# A nanobody against a Dokdonella hemerythrin-domain protein

The binder covered a surface where neighbouring helices meet flexible-looking loops, a mix of acidic, basic and nonpolar side chains. The target was a hemerythrin HHE cation binding domain-containing protein from Dokdonella, and the binder was a nanobody of 117 residues. The structures and binding outcomes described here all came from computational prediction, not from measurement.

Target sequence: MAGKADAGEAHDVHAAFDWSAPWRHDPGLIEELRRANRGLMMSYSVALHAGRRGSFEAAALAISRCVRQLHEVQRTEALRLYPTIARRLADDVEGAATVTSLRREANALARHFMRLVEGLFSRGRPGMPPAALVDEARAVLQRYLDEKESRLYRFYALTAPADSDAA

Starting binder: QVQLQESGGGLVQPGGSLRLSCAASGSISNANIMGWYRQAPGKQRELVAAIRRSGSAGYADSVKGRFTISRDNAKNTVYLQMNSLKPEDTAVYYCTAVNYRDIREYWGQGTQVTVSS

Structure prediction before any mutation:
Amino acid sequence: MAGKADAGEAHDVHAAFDWSAPWRHDPGLIEELRRANRGLMMSYSVALHAGRRGSFEAAALAISRCVRQLHEVQRTEALRLYPTIARRLADDVEGAATVTSLRREANALARHFMRLVEGLFSRGRPGMPPAALVDEARAVLQRYLDEKESRLYRFYALTAPADSDAA
Amino acid sequence: QVQLQESGGGLVQPGGSLRLSCAASGSISNANIMGWYRQAPGKQRELVAAIRRSGSAGYADSVKGRFTISRDNAKNTVYLQMNSLKPEDTAVYYCTAVNYRDIREYWGQGTQVTVSS
Repeated sequence: MAGKADAGEAHDVHAAFDWSAPWRHDPGLIEELRRANRGLMMSYSVALHAGRRGSFEAAALAISRCVRQLHEVQRTEALRLYPTIARRLADDVEGAATVTSLRREANALARHFMRLVEGLFSRGRPGMPPAALVDEARAVLQRYLDEKESRLYRFYALTAPADSDAA
Repeated sequence: QVQLQESGGGLVQPGGSLRLSCAASGSISNANIMGWYRQAPGKQRELVAAIRRSGSAGYADSVKGRFTISRDNAKNTVYLQMNSLKPEDTAVYYCTAVNYRDIREYWGQGTQVTVSS
């Protein structure tokens, strides 16, 4: 129960693995990312509802919010998620290759979504966009979020050090 | 489909030794991480030891210095050498494997280890 922090006790020099390393699984990080990801889909949905009602300025603001939220999620992942995985897998060539592939896949979906929503509802592109574009952007965003949950965040959990499941 | 087959459990007196083995087959041959969890009656399952394909190994504090995990990649088998056994080591021991390709954790059926005088 209580972590014996202890206290000046030196690490055993013969230990093969340092389970106390600061690169432990942080379930609070994943919950934070999940909340932010739900916010992305909500902002996109708000934009579509506003656009369907002819409120194109509100729709444009909601798209701008969605894009900023996406950048914020990516920044949190770049600063807290990926560096943790990289340190866990420093001596694991296949693990490092796996996280590199997961990052590339997520970034590609994010870039695709960004291209699809660029300029929607703006003065240069007034009015409701074609339904096919709206549907494609939603599908790409949904896939981006689903792939992160089912693969990237799961990989973060599965590569945690042995003591990460301690409460 | 895929199986982890444990063996080597049994009854042993305090201070004794046992060696657990777990053979992997199917899609988890040459798993990236293999390991052992244990669960004592009425307690939560806990990780005991894990070893990467490279041979890099880690241990729970309660078993350090007494247990040694090793693996033979050619046989797709992980071993847990358990020495200086104590009554509190009594549990069902489960073999586990993590495959990076499908991002999955696999579990064996478990083998009973009982340390009692």

Residues are numbered sequentially along each chain, not by an antibody scheme. Each design was made from the best one so far, the incumbent, and compared with it.

## CDR2 and CDR3 against the acidic patch and its flanks

Y100I, within the binder's CDR3, was predicted to disfavor binding strongly. The tyrosine had hydrogen-bonded to the target's D92 while lying against D92, E94, G95 and F155. With isoleucine, no reliable binding arrangement emerged. Isoleucine has neither a flat ring nor a hydroxyl, so the site probably needed more than a hydrophobic side chain.

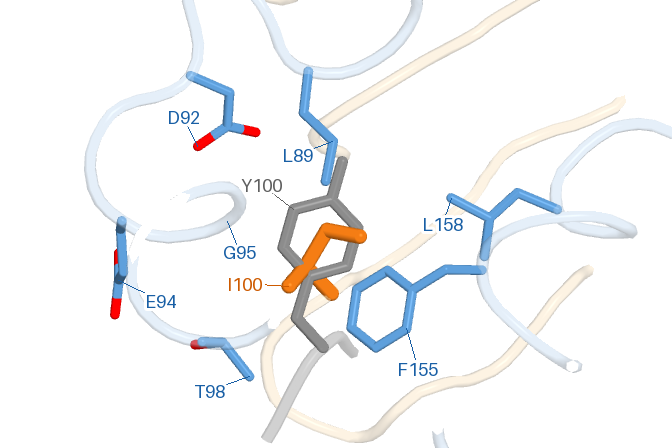
Y100I, with the old side chain in gray, the new one in orange and target residues, including D92, E94, G95 and F155, in blue. In every panel, a dashed line is a polar contact in that particular model; only those that persist from model to model count as bonds in the text.

With Y59I in CDR2, the binder was expected to hold the target about as before. Y59 had hydrogen-bonded through its backbone to the target's W19, whereas I59 made no lasting contact. The binder shifted, its framework L47 traded the target's A162 for P161, and its R52 lost a salt bridge to the target's D91. Those contacts appeared dispensable in this arrangement, but the starting design remained the incumbent.

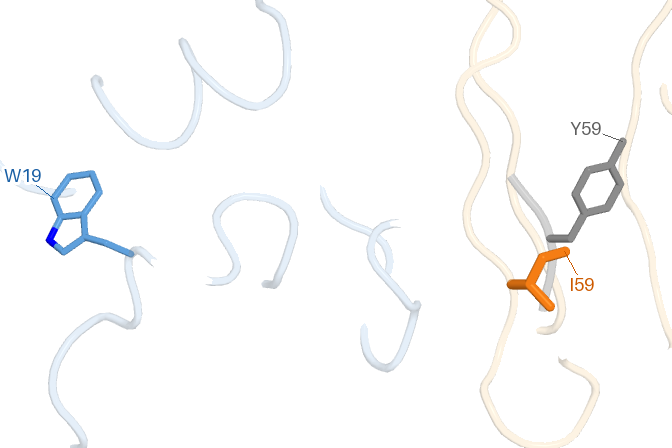
Y59I beside the target's W19.

Consider Y100H. It hurt predicted binding badly, and the complex could not be modelled with confidence. Histidine keeps an aromatic ring and can donate a hydrogen bond, but it is shorter and more polar than tyrosine. It may have been unable to reach the target's D92 while also covering G95 and F155.

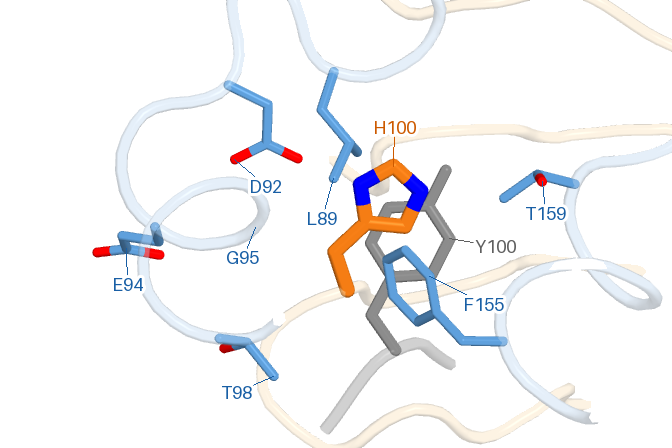
Y100H among the target's D92, E94, G95 and F155.

G58K in CDR2 had a neutral influence on predicted binding. The glycine had only grazed the target's F17 and W19. The binder now adopted a different orientation, in which the lysine brushed A21, P22, W23, P161 and D163 without engaging any firmly. The change was not kept.

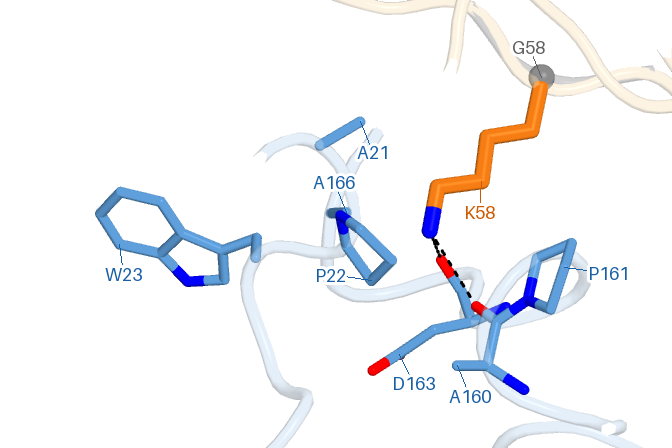
G58K, with the old binder laid onto the new pose, near the target's A21, P22, W23, P161 and D163.

With R52D in CDR2, the binder was predicted to bind far less avidly. The arginine had rested on the target's F17, hydrogen-bonded to the backbone of R88 and paired with D91. The aspartate variant had no trustworthy pose. A short, negative side chain facing D91 and D92 would presumably give up all of that reach and add repulsion.

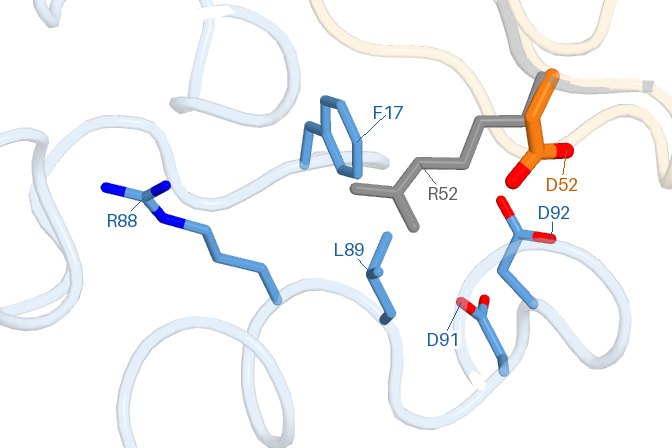
R52D, laid onto the earlier design's pose, facing the target's F17, R88, D91 and D92.

Now take R53Q in CDR2 together with V98P in CDR3. The pair did severe harm to predicted binding and left the binder's placement uncertain. R53 had formed a salt bridge with the target's E94, and V98 had only skimmed L158. Glutamine removes the charge, while proline could distort the base of CDR3, so either change might have been responsible.

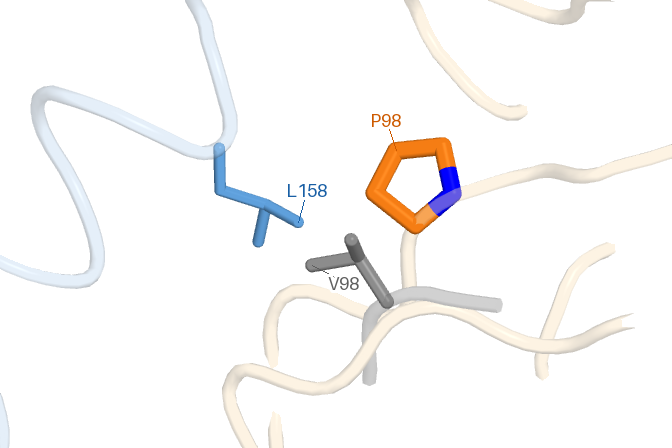
V98P near the target's L158.

R52K and G58T, both in CDR2, strongly disfavored binding in the prediction, with no convincing complex. Lysine preserves the charge that had faced the target's D91, but lacks the flat guanidinium group that suits both packing on F17 and hydrogen bonding to the R88 backbone. That suggested charge alone was insufficient, although the branched threonine replacing a barely engaged glycine could also have been at fault.

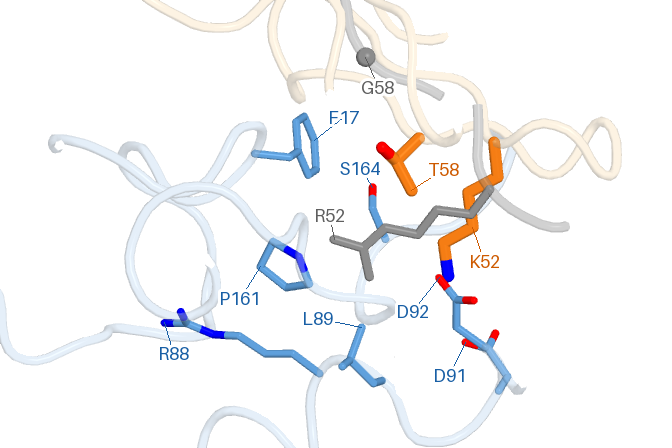
R52K and G58T, with the target's F17, R88, D91, D92 and P161.

With I103T in CDR3, the modelled binder bound much less avidly. The isoleucine had nestled among the target's L102, R151, R154 and F155, with its backbone hydrogen-bonded to R154. Threonine gave no dependable pose. It has the same backbone and branching but is smaller and polar, which pointed to hydrophobic packing as the likely requirement. The long aliphatic stems of arginines can line such a site.

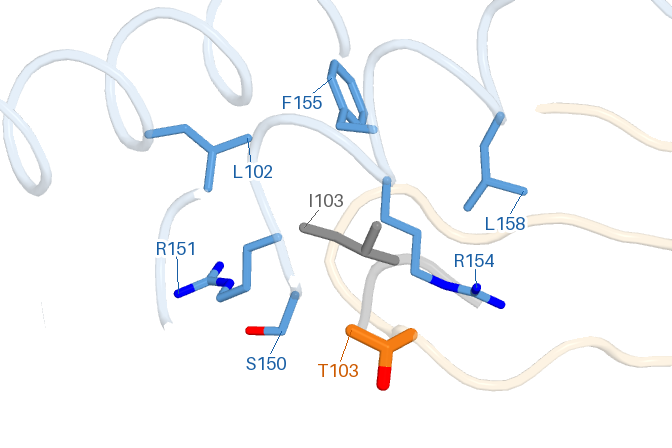
I103T, laid onto the earlier design's pose, among the target's L102, R151, R154 and F155.

Turn to R52I with G58S. These changes sharply weakened predicted binding, and again no well-defined complex formed. Isoleucine might in principle lie against the target's F17, but it cannot replace arginine's bonds to D91 and the R88 backbone. This agreed with the earlier changes at position 52, though the serine's share could not be separated.

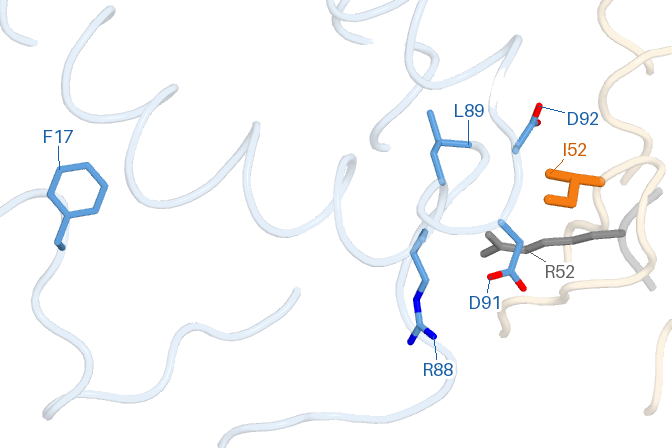
R52I by the target's F17, R88, D91 and D92.

R53S in CDR2 combined with Y100R in CDR3 was computed to disfavor binding heavily, leaving no credible pose. Serine could not maintain the salt bridge to the target's E94. Arginine at position 100 might seem a match for D92 and E94, but it lacks the phenol ring that had covered G95 and F155. The two effects were confounded, and the starting design was still the incumbent.

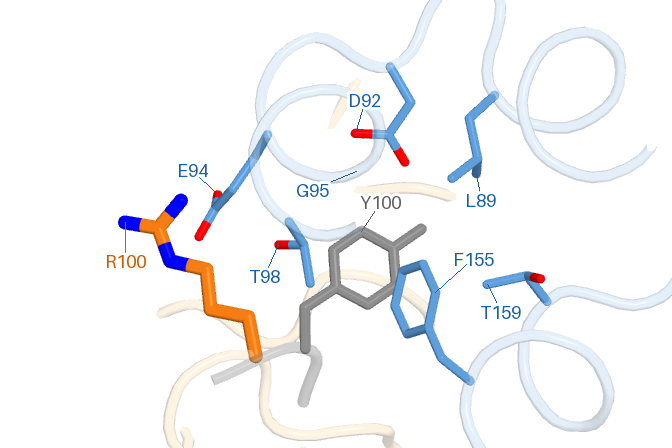
Y100R, laid onto the earlier design's pose, near the target's D92, E94, G95 and F155.

## The rim around L158 and P161

With E105R in CDR3, the binder was predicted to bind the target more avidly. The glutamate had packed against the target's L158, whereas the arginine, in a shifted pose, only lightly touched L158 and P161. These contacts did not explain the gain. The charge reversal may have suited the wider surface, or the shift may have seated other residues better. This design became the incumbent.

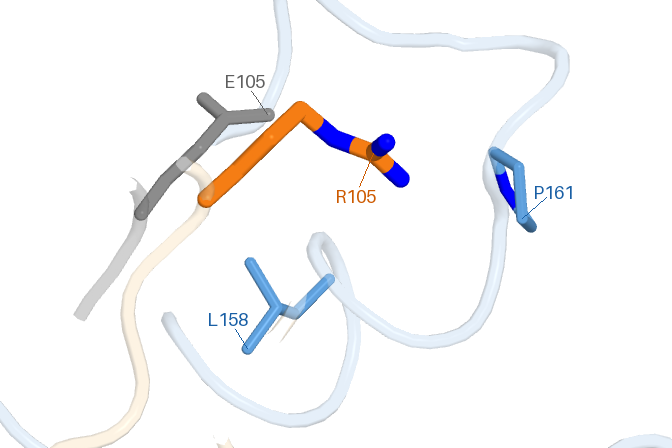
E105R beside the target's L158 and P161.

Consider G58Y in CDR2. It left predicted binding essentially unchanged. Where glycine had hardly met the target's F17 and W19, the tyrosine packed on P161, a common pairing for an aromatic ring. However, the binder's R52 lost its packing on F17, and the gain and loss may have cancelled.

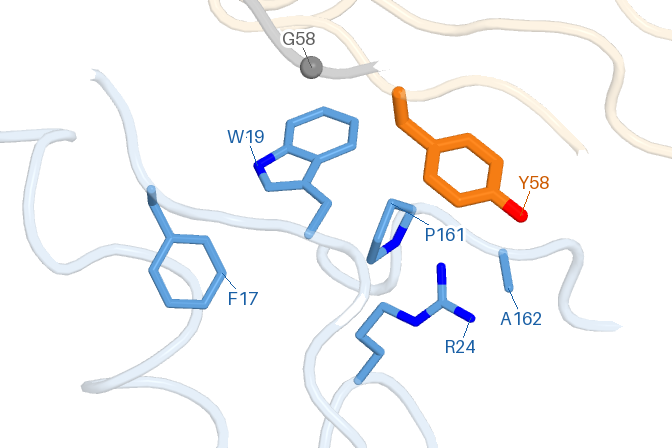
G58Y with the target's F17, W19, P161 and A162.

G58Y together with R104E in CDR3 was also neutral in the prediction. The tyrosine now lay against the target's W23. R104 had only skirted the target's R154 and L158, but E104 formed a salt bridge with R154, replacing like charges with opposite ones. The binder's S56 gained a hydrogen bond to D91, while its A50 came off W19 and its R52 came off F17. The new polar contacts brought no net benefit here, and neither change was kept.

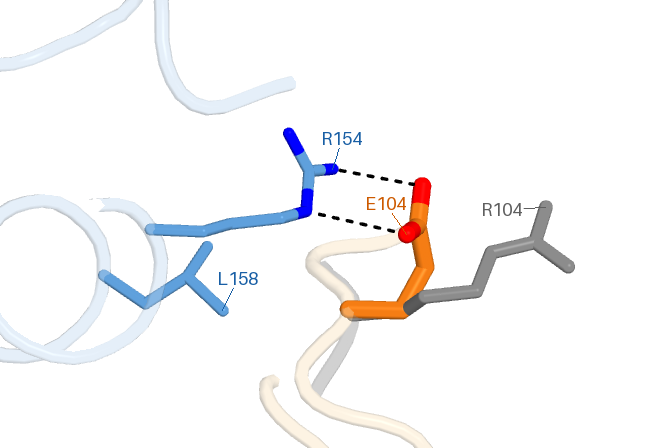
R104E next to the target's R154 and L158.

With V98I in CDR3, the binder was expected to bind much as before. In the incumbent, V98 packed on the target's L158, and isoleucine did the same. The extra carbon apparently fitted but found nothing more to do, so valine stayed.

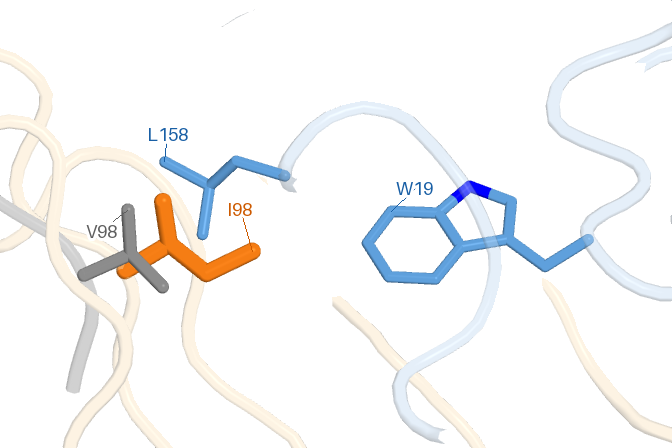
V98I near the target's W19 and L158.

Now take G58F. It made little difference to predicted binding. The phenylalanine packed on the target's P161 and A162, but the pose shifted, and the binder's A50 and R52 lost their packing on W19 and F17, respectively. As with tyrosine, a ring here seemed to exchange one set of contacts for another. The E105R design remained the incumbent.

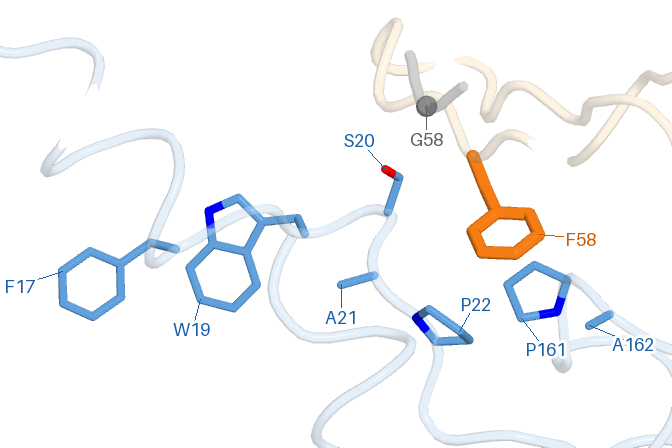
G58F among the target's F17, W19, P161 and A162.

## CDR1 and CDR3 between the N-terminal loop and the helices

I33Y in CDR1 with V98W in CDR3 was predicted to disfavor binding markedly. I33 had packed on the target's W19, whereas Y33 only just reached L158. The tryptophan extended valine's contact with L158 to F155 and T159. As the binder shifted, its R105 hydrogen-bonded to the L158 backbone and its R52 left F17. The added bulk may have displaced the binder from a better fit, though neither change could be singled out.

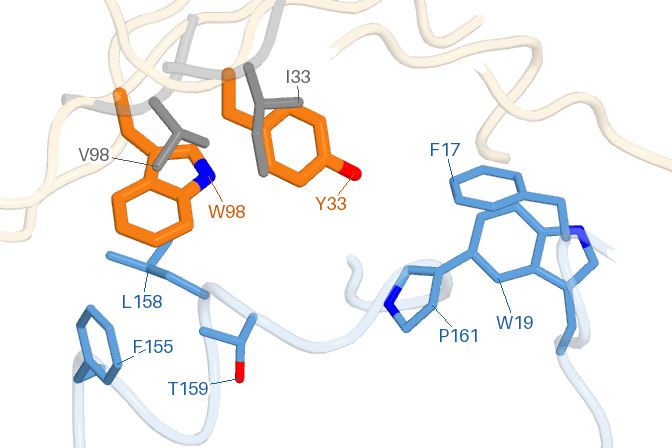
V98W and I33Y, with the target's F17, W19, F155, L158 and T159.

With Y100W and R105E, both in CDR3, the binder was computed to bind far less avidly, and its position became uncertain. R105E undid the earlier favorable change beside the target's L158 and P161. Tryptophan is bulkier than tyrosine and lacks the hydroxyl suited to bonding with D92. Since the starting design had kept a defined pose with E105, the tryptophan was the likelier cause of that loss.

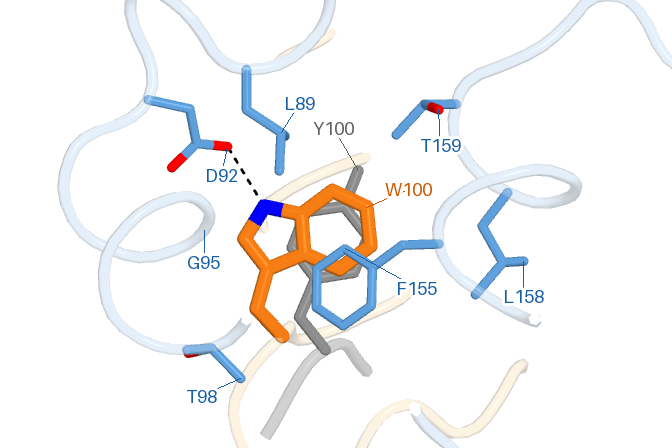
Y100W by the target's D92, G95, F155 and L158.

Consider I33V in CDR1 with R104E in CDR3. The pair helped predicted binding. The smaller valine packed on the target's F17 instead of W19, and E104 again turned a glancing contact into a salt bridge with R154. The binder's A50 also met F17, while its framework Y37 packed on A162 and hydrogen-bonded to that residue's backbone. Trimming position 33 may have allowed closer seating, but I33V was never tried alone and R104E had been neutral alongside G58Y, so the credit belonged to the pair. Both changes were kept.

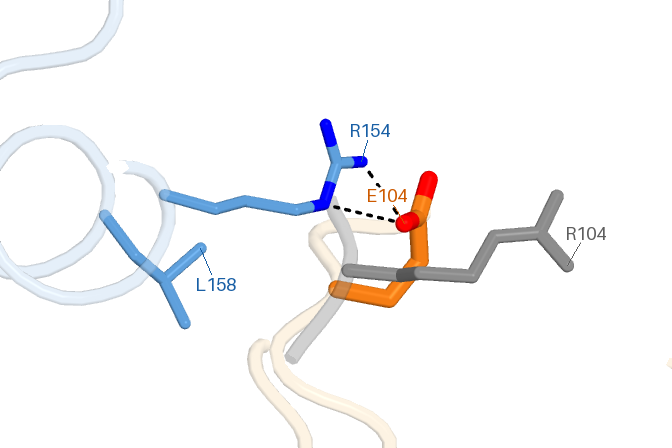
R104E with the target's R154 and L158.

## The whole interface

The best design carried I33V, R104E and E105R. It was predicted to bind far better than the starting nanobody, with a confidently modelled interface.

Final binder: QVQLQESGGGLVQPGGSLRLSCAASGSISNANVMGWYRQAPGKQRELVAAIRRSGSAGYADSVKGRFTISRDNAKNTVYLQMNSLKPEDTAVYYCTAVNYRDIERYWGQGTQVTVSS

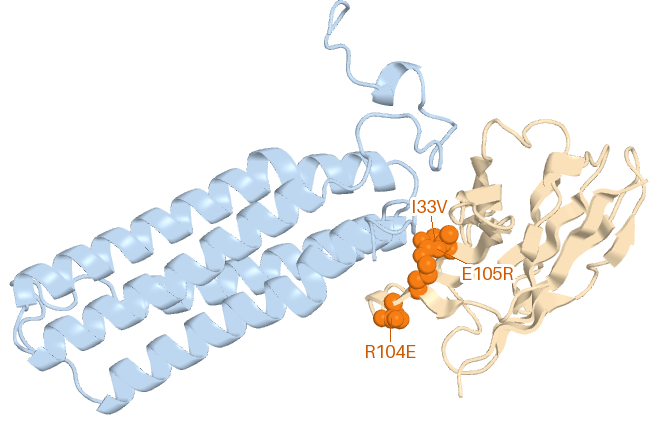
The final complex, with the target in pale blue, the binder in pale orange and the side chains that differ from the start as orange spheres.

The predictions favored a binder that met the target's acidic D91, D92 and E94 with positive charges and hydrogen-bond donors. Arginine at binder position 52 served D91 and D92 while also reaching F17 and the R88 backbone. The binder's R53 and N32 served E94, although R53 was only changed in pairs and N32 was never varied. In CDR3, the models favored tyrosine at 100, spanning D92 to F155, and hydrophobic isoleucine at 103, against L102, F155 and the stems of R151 and R154.

Around that core, they favored arginine over glutamate at binder position 105, and valine at 33 near the target's F17 combined with glutamate at 104 opposite R154. Valine or isoleucine at 98 suited L158, and lysine or an aromatic ring at 58 offered no predicted advantage. The changes to avoid, on these predictions, were replacing R52 or Y100, even with similar residues, making position 103 smaller and polar, and placing large aromatics at 33 and 98 together.